A binder for this site on the DUF385 domain-containing protein from Nocardia stercoris faces a problem of mixed chemistry. Aromatic and aliphatic side chains lie among charged and amide groups, spread over helices, strands and loops, so greasy surface has to be covered without stranding the polar atoms beside it. The binder examined here was a nanobody (VHH) of 113 residues. All structures and outcomes below came from computational prediction, and none was measured in a laboratory.

Target sequence: MRIQRAANWVVTRLLRSPLAGGPGRSLILLHVVGRKSGKKYDVPVAYVRDGDELVIGSPFGWMRNLRTGEPLAVHYLGRPHTADVVVHTAADAVAADYTVICRGNKQFASFNNIRLDATGNPDTGDLRAAWELGARSARLRIR

Starting nanobody: QVQLVESGGGLVQPGRSLRLSCAASGYITEHFEMAWYRQAPGKQRELVASILGNDYTDYADSVKGRFTISRDNGKNTVYLQMNSLKPEDTAVYYCNVSFLGYWGQGTQVTVSS

Predicted starting complex, target first:
């Protein structure tokens, strides 16, 4: 799939609209604040629902800006919300969350170099390797 | 429609430098986290560096102090400055927008005497 300037603009505006979460998309827009600058960033991330929680994961620096117990402004299904956040950094907790995400999103597994077996379960060695390379996870509870 | 085009790879001697470029369409570099990955033959693709705005850069331990990620939003381009190159840095280098999960063809970097 190709990304164009117009497509990037449209994705951001769709995530702020009631049409967010349309067919084939499970994206939430996080409103992340830079801890040094105070600058606001809009970060689209894939999520998988697990009961009342949305599970996300990333090895990237914005993920380290999230804090357990600090509410996070989001756009979820096109509407502004505040989410309660629990961040996981320990290997077993991250592996458990990544297992949920990988079972619910094969593209996420492929992007993160996590092989799935015939039943859709992620390879435990690949999960550990992802964690060693900086993978973190969070669980969001939308208020 | 063109998403991401990596360039700047080549064959260099150990200790030399290369600068990789990732030209993107739209306002990608200003609004989204951008990253460089690399994949050596027979190895899994690994994260090398990432950048979000002016606040966050991050590096794999193996490249800290040698590589620098940067961006020029006016040109919608992300760069990877690679100094003090080692044979272990030999790989195809890919740039990516983290949430989209797509890969281009990459650019080959070969460090060999």
């Amino acid at each position: 799939m190709r990304i164009q300037r117009a497509a990037n603009w449209v994705v951001t505006r769709l995530l702020r609209s009631p049409l967010a979460g349309g067919p084939g998309r499970s994206l939430i827009l996080l409103h992340v604040v830079g801890r040094k600058s105070g600058k606001k960033y809009d970060v689209p991330v894939a999520y998988v629902r697990d009961g009342d929680e949305l599970v996300i994961g990333s090895p990237f620096g914005w993920m380290r800006n999230l804090r357990t117990g600090e509410p996070l402004a989001v756009h979820y299904l096109g509407r502004p919300h505040t989410a309660d956040v629990v961040v996981h950094t320990a290997a077993d907790a991250v592996a458990a969350d990544y297992t949920v995400i990988c079972r619910g999103n094969k593209q996420f597994a492929s992007f993160n170099n996590i092989r799935l077996d015939a039943t859709g379960n992620p390879d435990t060695g690949d999960l550990r390797a992802a964690w060693e390379l900086g993978a973190r996870s969070a669980r969001l509870r939308i208020r | 429609q063109v998403q991401l085009v990596e360039s700047g790879g080549g064959l260099v001697q150990p200790g030399r430098s290369l600068r990789l470029s990732c030209a993107a369409s739209g306002y990608i570099t200003e609004h989204f986290e951008m990253a460089w990955y690399r994949q050596a033959p027979g190895k899994q693709r690994e994260l090398v560096a990432s950048i979000l705005g002016n606040d966050y850069t991050d590096y794999a331990d193996s490249v800290k102090g040698r590589f620098t990620i940067s961006r020029d939003n006016g040109k919608n381009t992300v760069y990877l400055q690679m100094n003090s190159l080692k044979p272990e840095d030999t790989a195809v280098y890919y740039c990516n927008v983290s949430f989209l999960g797509y890969w281009g063809q990459g650019t080959q970097v070969t460090v060999s005497s």

Residues were numbered sequentially along each chain, not by an antibody scheme. A script chose the replacements, all in the nanobody. Each mutant was made from, and compared with, the working design, meaning the best one up to that point.

The first mutant carried S50→D in CDR2, where the serine lay against target F60. Relative to the working design, the replacement was predicted to disfavor complex formation. No reliable pose emerged, so new contacts could not be assigned. A carboxylate pressed against a phenyl ring would probably lose water without gaining a partner. The mutant was discarded.

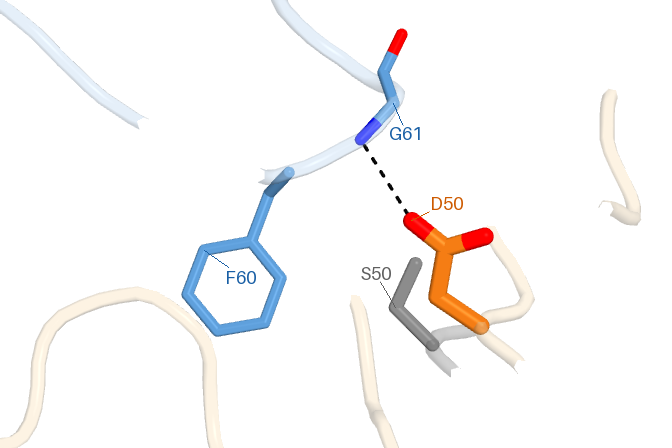
S50→D near target F60 and G61, with the old side chain gray, the new one orange and target residues blue, as in all close-ups. Here and below, any dashes link polar atoms that lie close in one sampled model; only those that persist from model to model count as bonds in the text.

G26→I in CDR1 was combined with D55→S in CDR2. The glycine had only grazed target Q4, R5 and N8, while the aspartate contacted target G34 and hydrogen-bonded to S37 and Y41. On this prediction, the pair would make binding weaker, and it was dropped. The binding geometry was left uncertain. Either added bulk at 26 or loss of the carboxylate at 55 could have been responsible.

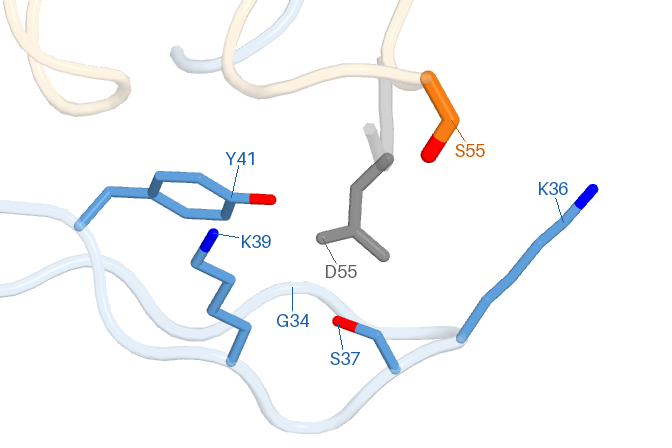
D55→S, laid onto the earlier pose, with target G34, S37, K39 and Y41.

Y56→A shortened a CDR2 tyrosine that rested against target G34 and N65 and hydrogen-bonded to the latter. The predicted change in binding was a decrease, and the tyrosine was kept. The mutant could not be placed with confidence. A methyl group offers neither a broad ring nor a hydroxyl, and the loss of one or both probably mattered.

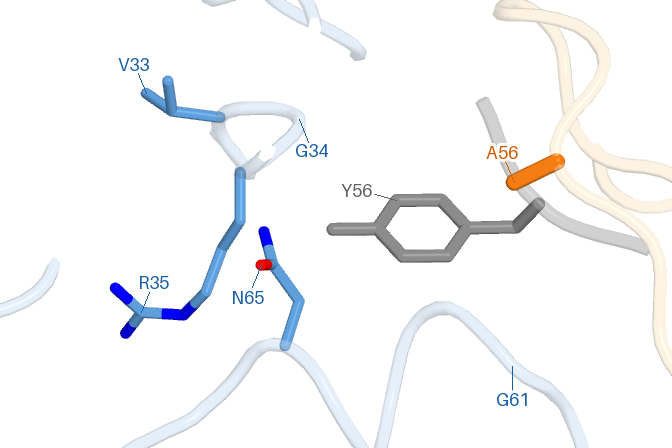
Y56→A, laid onto the earlier pose, with target G34, G61 and N65.

L52→T altered the CDR2 leucine nestled against target Y41 and W62. Compared with the working design, it seemed to disfavor the modelled complex, and it was rejected. No dependable arrangement was found. Threonine is shorter, branches close to the backbone and carries a hydroxyl, so it plausibly covered the aromatic rings less well.

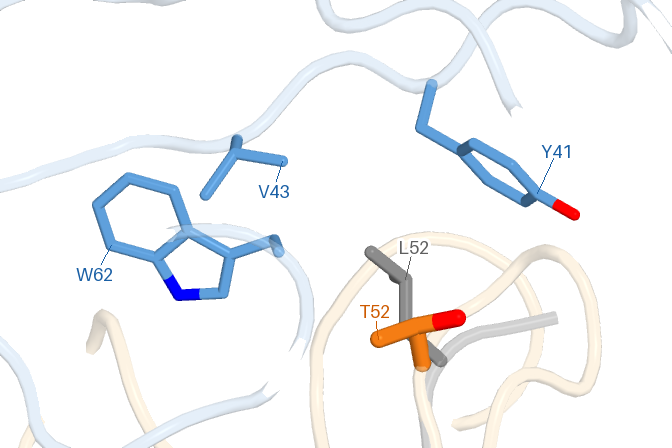
L52→T, laid onto the earlier pose, with target Y41, V43 and W62.

Y102→F removed the hydroxyl from a CDR3 tyrosine that had no persistent contact with the target. Binding was predicted to be about the same, and the replacement was not retained. The pose shifted, bringing the new phenylalanine against target L19 and nanobody F32 against target V10, while nanobody N96 left target F111. These gains and losses may have roughly cancelled.

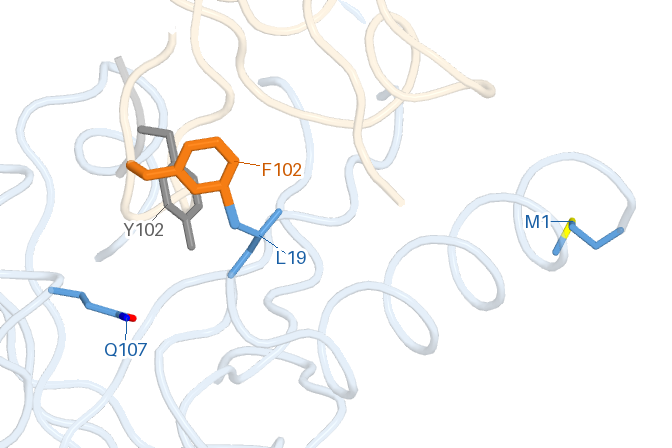
Y102→F with target M1, L19 and Q107.

Y27→W in CDR1 was paired with D55→G. The tyrosine lay along target R5, and the aspartate bonded to target S37 and Y41. The computed effect was a decrease in binding, so neither went forward. The model settled on no trustworthy pose. Glycine removed the hydrogen-bonding side chain and may have loosened CDR2, but a poor fit of the larger indole could not be excluded.

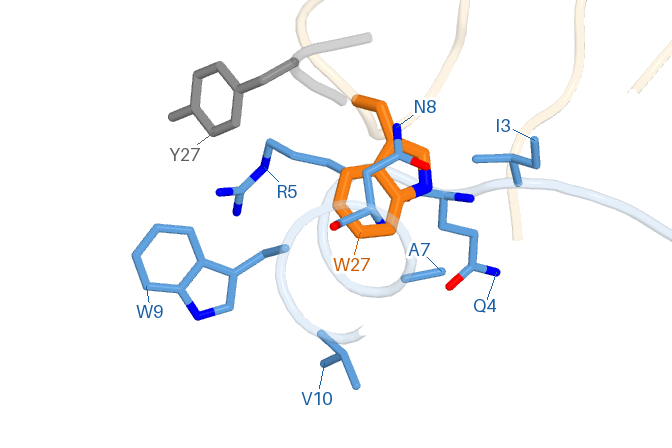
Y27→W, laid onto the earlier pose, with target Q4, R5 and N8.

D55→Q then changed that aspartate alone, at its contacts with target G34, S37 and Y41. Relative to the working design, it was predicted to disfavor association and was set aside. Its contacts could not be read reliably. Glutamine can still form hydrogen bonds but is longer and neutral, suggesting that this spot, near target K36 and K39, preferred a short acidic group.

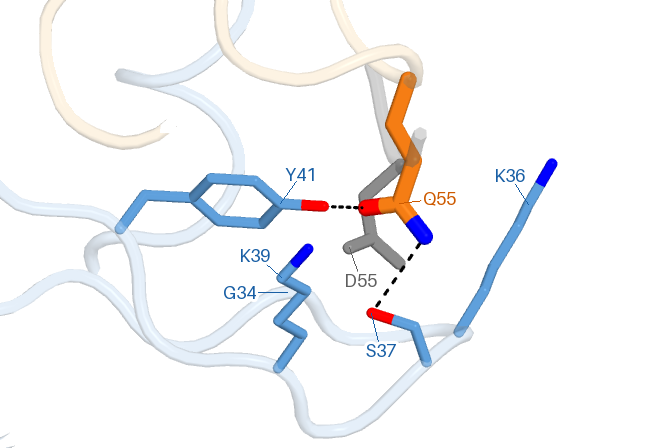
D55→Q with target G34, K36, S37, K39 and Y41.

L52→N put an amide in place of the leucine against target Y41 and W62. On this prediction, binding would be weaker, and leucine stayed. No well-defined complex resulted. Asparagine resembles leucine in outline, so together with the threonine mutant this pointed to a need for nonpolar surface here.

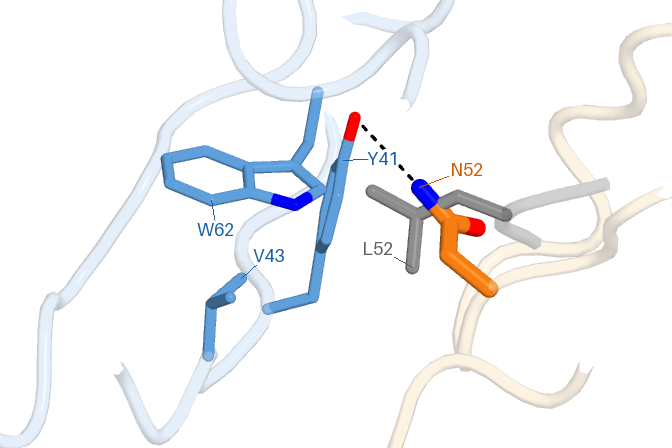
L52→N with target Y41, V43 and W62.

E33→A in CDR1 was combined with S50→A. Both original residues touched target F60, and the glutamate also hydrogen-bonded to target W62. The predicted change was a decrease in binding, and the pair was abandoned. The pose was unresolved. Loss of the bond to W62 was a plausible cause, although the serine hydroxyl disappeared at the same time.

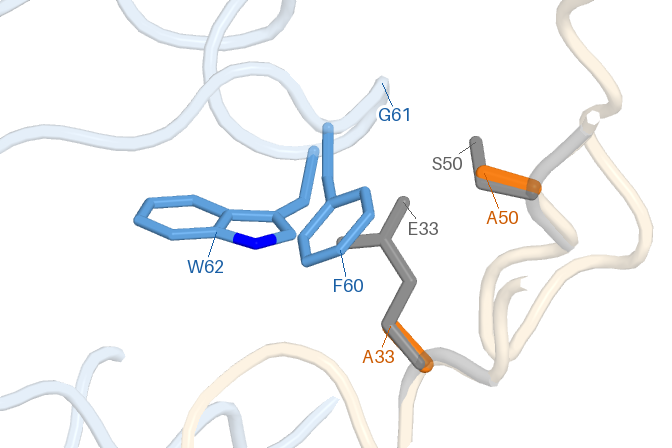
E33→A and S50→A, laid onto the earlier pose, with target F60, G61 and W62.

L52→M was made together with D58→S, also in CDR2. The leucine contacted target Y41 and W62, and the aspartate formed a salt bridge with target R64. The pair seemed to disfavor complex formation in the model and was not kept. No credible pose was obtained. Methionine preserved nonpolar character, which cast suspicion on the missing salt bridge, but its greater flexibility might also have been costly.

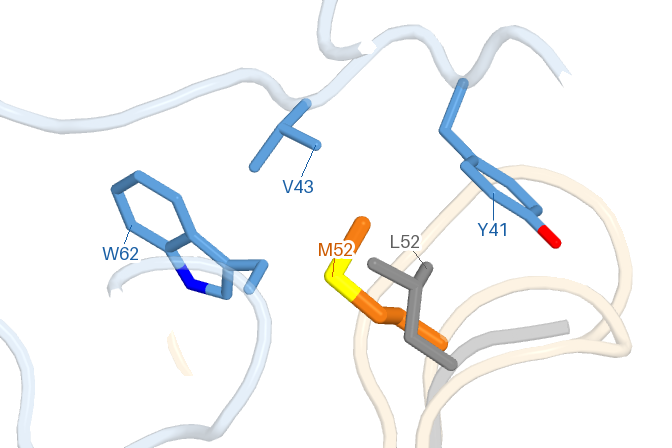
L52→M with target Y41, V43 and W62.

E33→Q was paired with G101→Q in CDR3. The glutamate touched target F60 and bonded to W62, whereas the glycine merely brushed target Q107. On this prediction, the pair would make binding stronger, and the mutant became the working design. Nanobody Q33 kept the glutamate's contacts, and Q101 lay against target F108 and F111, hydrogen-bonding to the F108 backbone.

The pose also shifted. Nanobody L52 reached target V43, D55 formed a salt bridge with target K39, and Y56 bonded to the backbone of target G61. Meanwhile D55 lost its bonds to target S37, and nanobody N54 lost its backbone bond to target Y41. Filling the space at 101 and removing a charge beside the target's aromatic rings were both plausible benefits, but they were not separated.

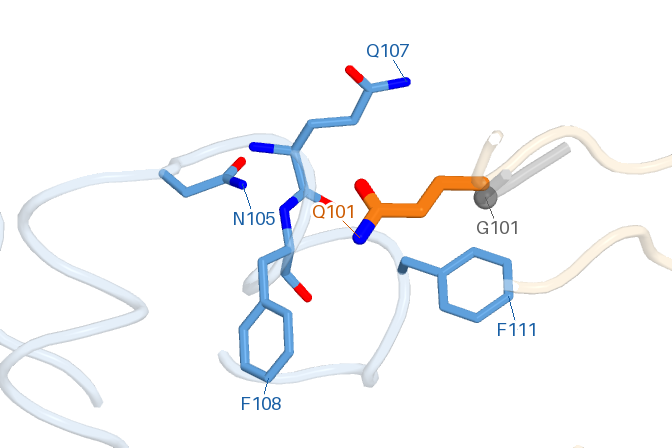
G101→Q with target Q107, F108 and F111.

T29→S and H31→Y both fell in CDR1. The threonine skimmed target A7 and V11, and the histidine rested against target D42. The computed change in binding was a decrease, and both were rejected. The serine made no lasting contact, and the tyrosine only just reached D42. The larger ring may have fitted less well beside that aspartate, though the lost threonine methyl could have contributed.

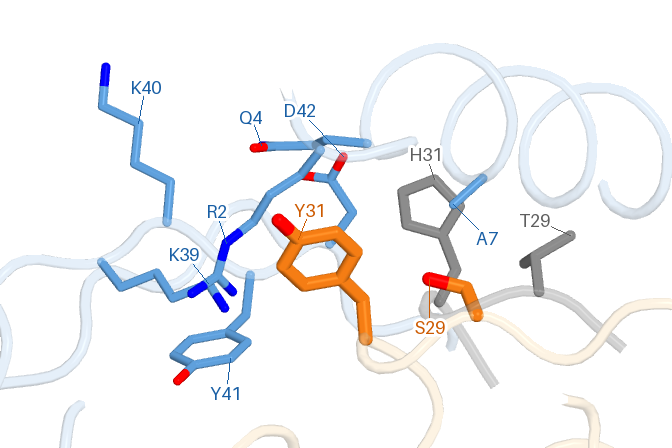
H31→Y and T29→S with target A7, Y41 and D42.

F99→P replaced a CDR3 phenylalanine that by now contacted target L14, L27 and P44. Relative to the working design, it was predicted to favor complex formation strongly, and it was carried forward. The proline retained L27 and P44 but not L14. Nanobody H31 gained a hydrogen bond to the backbone of target D42, while nanobody S98 left target F60. These contacts hardly explained so large a gain. Proline may have held CDR3 in a suitable shape while still presenting a compact nonpolar ring.

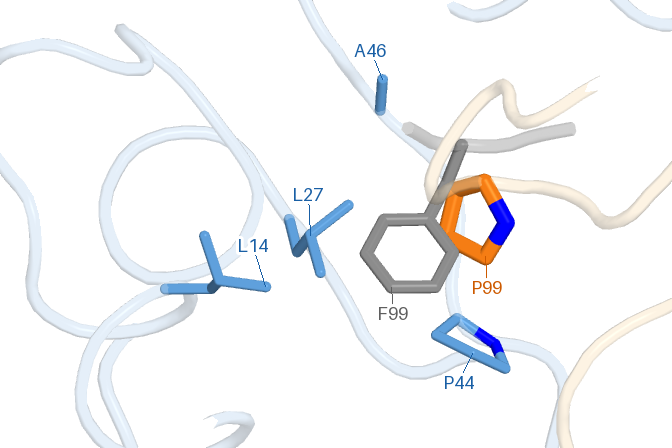
F99→P with target L14, L27, P44 and A46.

L52→I was combined with Y56→L. The leucine touched target Y41, V43 and W62, and the tyrosine lay against target Y41, G61 and W62, bonding to the G61 backbone and to N65. On this prediction, the pair would make binding much weaker, and it was discarded. Isoleucine kept the contacts at 52, but leucine at 56 retained only Y41. New contacts from nanobody Y37 to target F60 and from D58 to the target G61 backbone did not compensate. The missing tyrosine was the likelier cause, although it was not isolated.

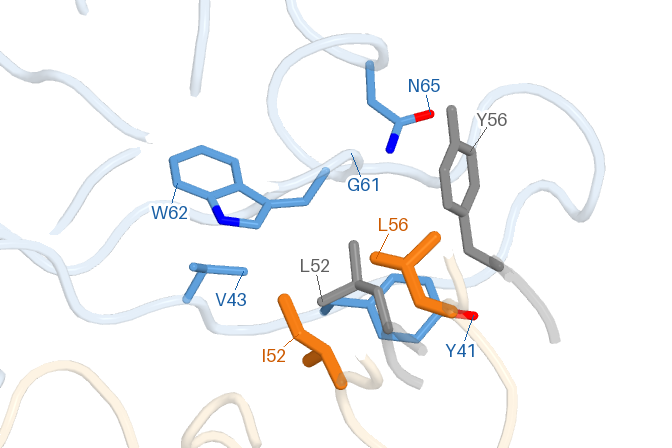
Y56→L and L52→I with target Y41, V43, G61, W62 and N65.

Y56→D was paired with Y102→K. The former tyrosine spanned target Y41, G61, W62 and N65, and the latter had no stable partner. The predicted change was a large decrease in binding, so neither was kept. The aspartate scarcely reached target Y41, and the lysine stayed unengaged. Nanobody N54 gained contact with Y41, but D55 lost its links to target K39 and Y41, and H31 lost its bond to target D42. A short, charged residue at 56 probably left the aromatic patch uncovered and unsettled its neighbors.

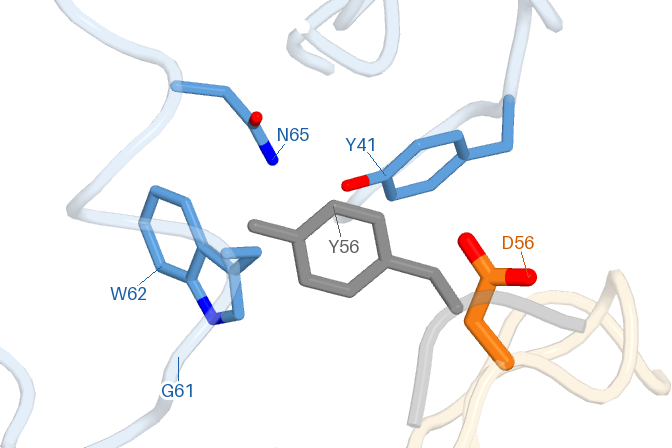
Y56→D with target Y41, G61, W62 and N65.

Y56→K was combined with L100→F in CDR3. The tyrosine made the contacts just described, while the leucine lay at the fringe of target P23. Against the working design, the pair was predicted to disfavor complex formation strongly and was dropped. No convincing pose remained. Lysine has length but no flat ring, which fitted the earlier results at 56, although the phenylalanine may have shared the blame.

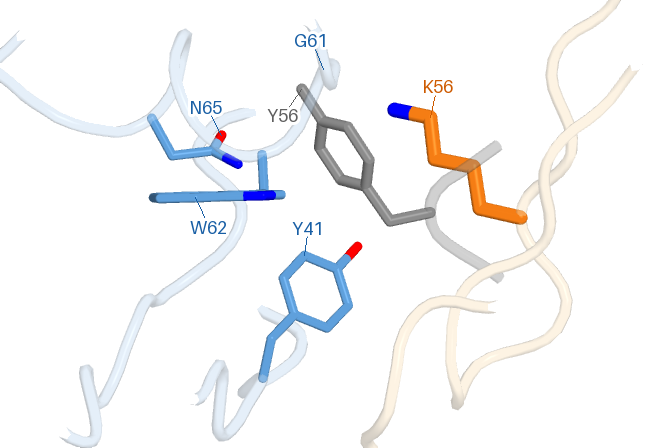
Y56→K with target Y41, G61, W62 and N65.

L100→Y alone replaced the leucine that grazed target P23. On this prediction, binding would be little different, and leucine was retained. The tyrosine made only glancing contact with target A20 and F111, and nanobody Y37 came against target F60. Position 100 thus appeared peripheral. Its tolerance of a ring also suggested that the lysine had been the main liability in the preceding mutant.

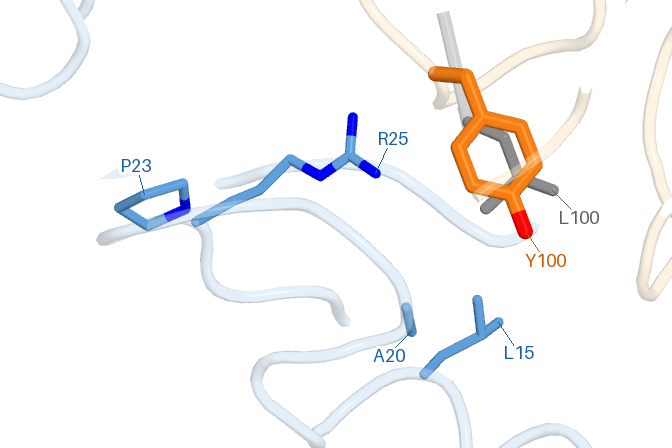
L100→Y with target L15, A20, P23 and R25.

Q33→E restored the original glutamate, together with Q101→F. The glutamine at 33 touched target F60 and bonded to W62, and that at 101 now lay against target Q107 and F111. The computed change in binding was a decrease, and both glutamines were kept. Glutamate preserved the contacts at 33, the phenylalanine additionally reached target A46 and F108, and nanobody P99 gained target V45. However, nanobody H31 lost target D42 altogether. Broader nonpolar contact evidently did not ensure a gain, but the restored charge and the bulkier ring could not be judged separately.

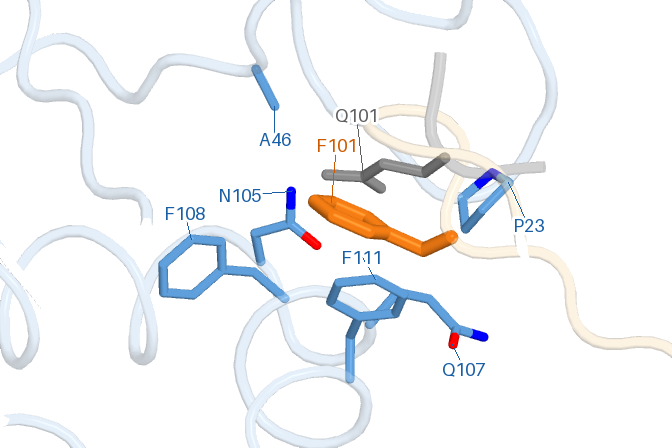
Q101→F with target A46, Q107, F108 and F111.

The best design overall carried E33→Q, F99→P and G101→Q. Its interface was modelled with confidence, and its predicted binding was far better than that of the starting nanobody.

Final nanobody: QVQLVESGGGLVQPGRSLRLSCAASGYITEHFQMAWYRQAPGKQRELVASILGNDYTDYADSVKGRFTISRDNGKNTVYLQMNSLKPEDTAVYYCNVSPLQYWGQGTQVTVSS

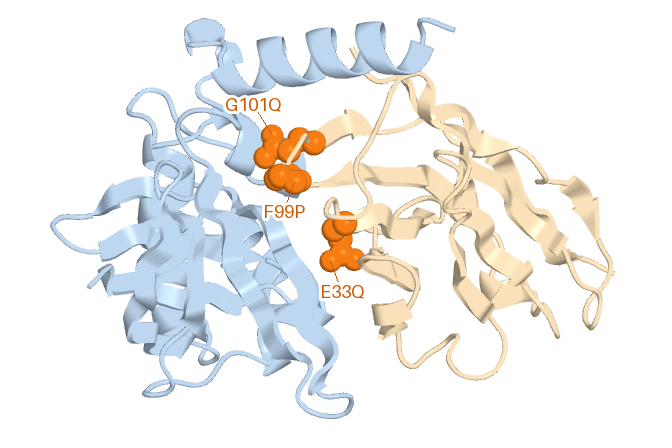
The whole final complex, with the target pale blue, the nanobody pale orange and the side chains that differ from the start shown as orange spheres.

The predictions favored a binder that covered the target's aromatic residues while pairing with the polar groups around them. In CDR2, this meant nonpolar L52 against target Y41, V43 and W62, and Y56, whose ring covered part of the same patch and which hydrogen-bonded to target G61 and N65. Acidic D55 and D58 met target K39 and R64, although D58 was never varied alone. Target F60 was surrounded by uncharged nanobody Q33, A35, L47 and S50, with Q33 also bonding to target W62.

In CDR3, the predictions favored a compact, rigid proline at 99 against target L27 and P44, the clearest gain from a single replacement. Glutamine at 101, supported only jointly with Q33, joined nanobody N96 and W103 on target F111, while H31 in CDR1 held target D42. Conservative or aromatic changes at 102 and 100, respectively, made little difference. The predictions argued against a carboxylate at 50, small polar residues at 52, and giving up either the aspartate at 55 or the tyrosine at 56.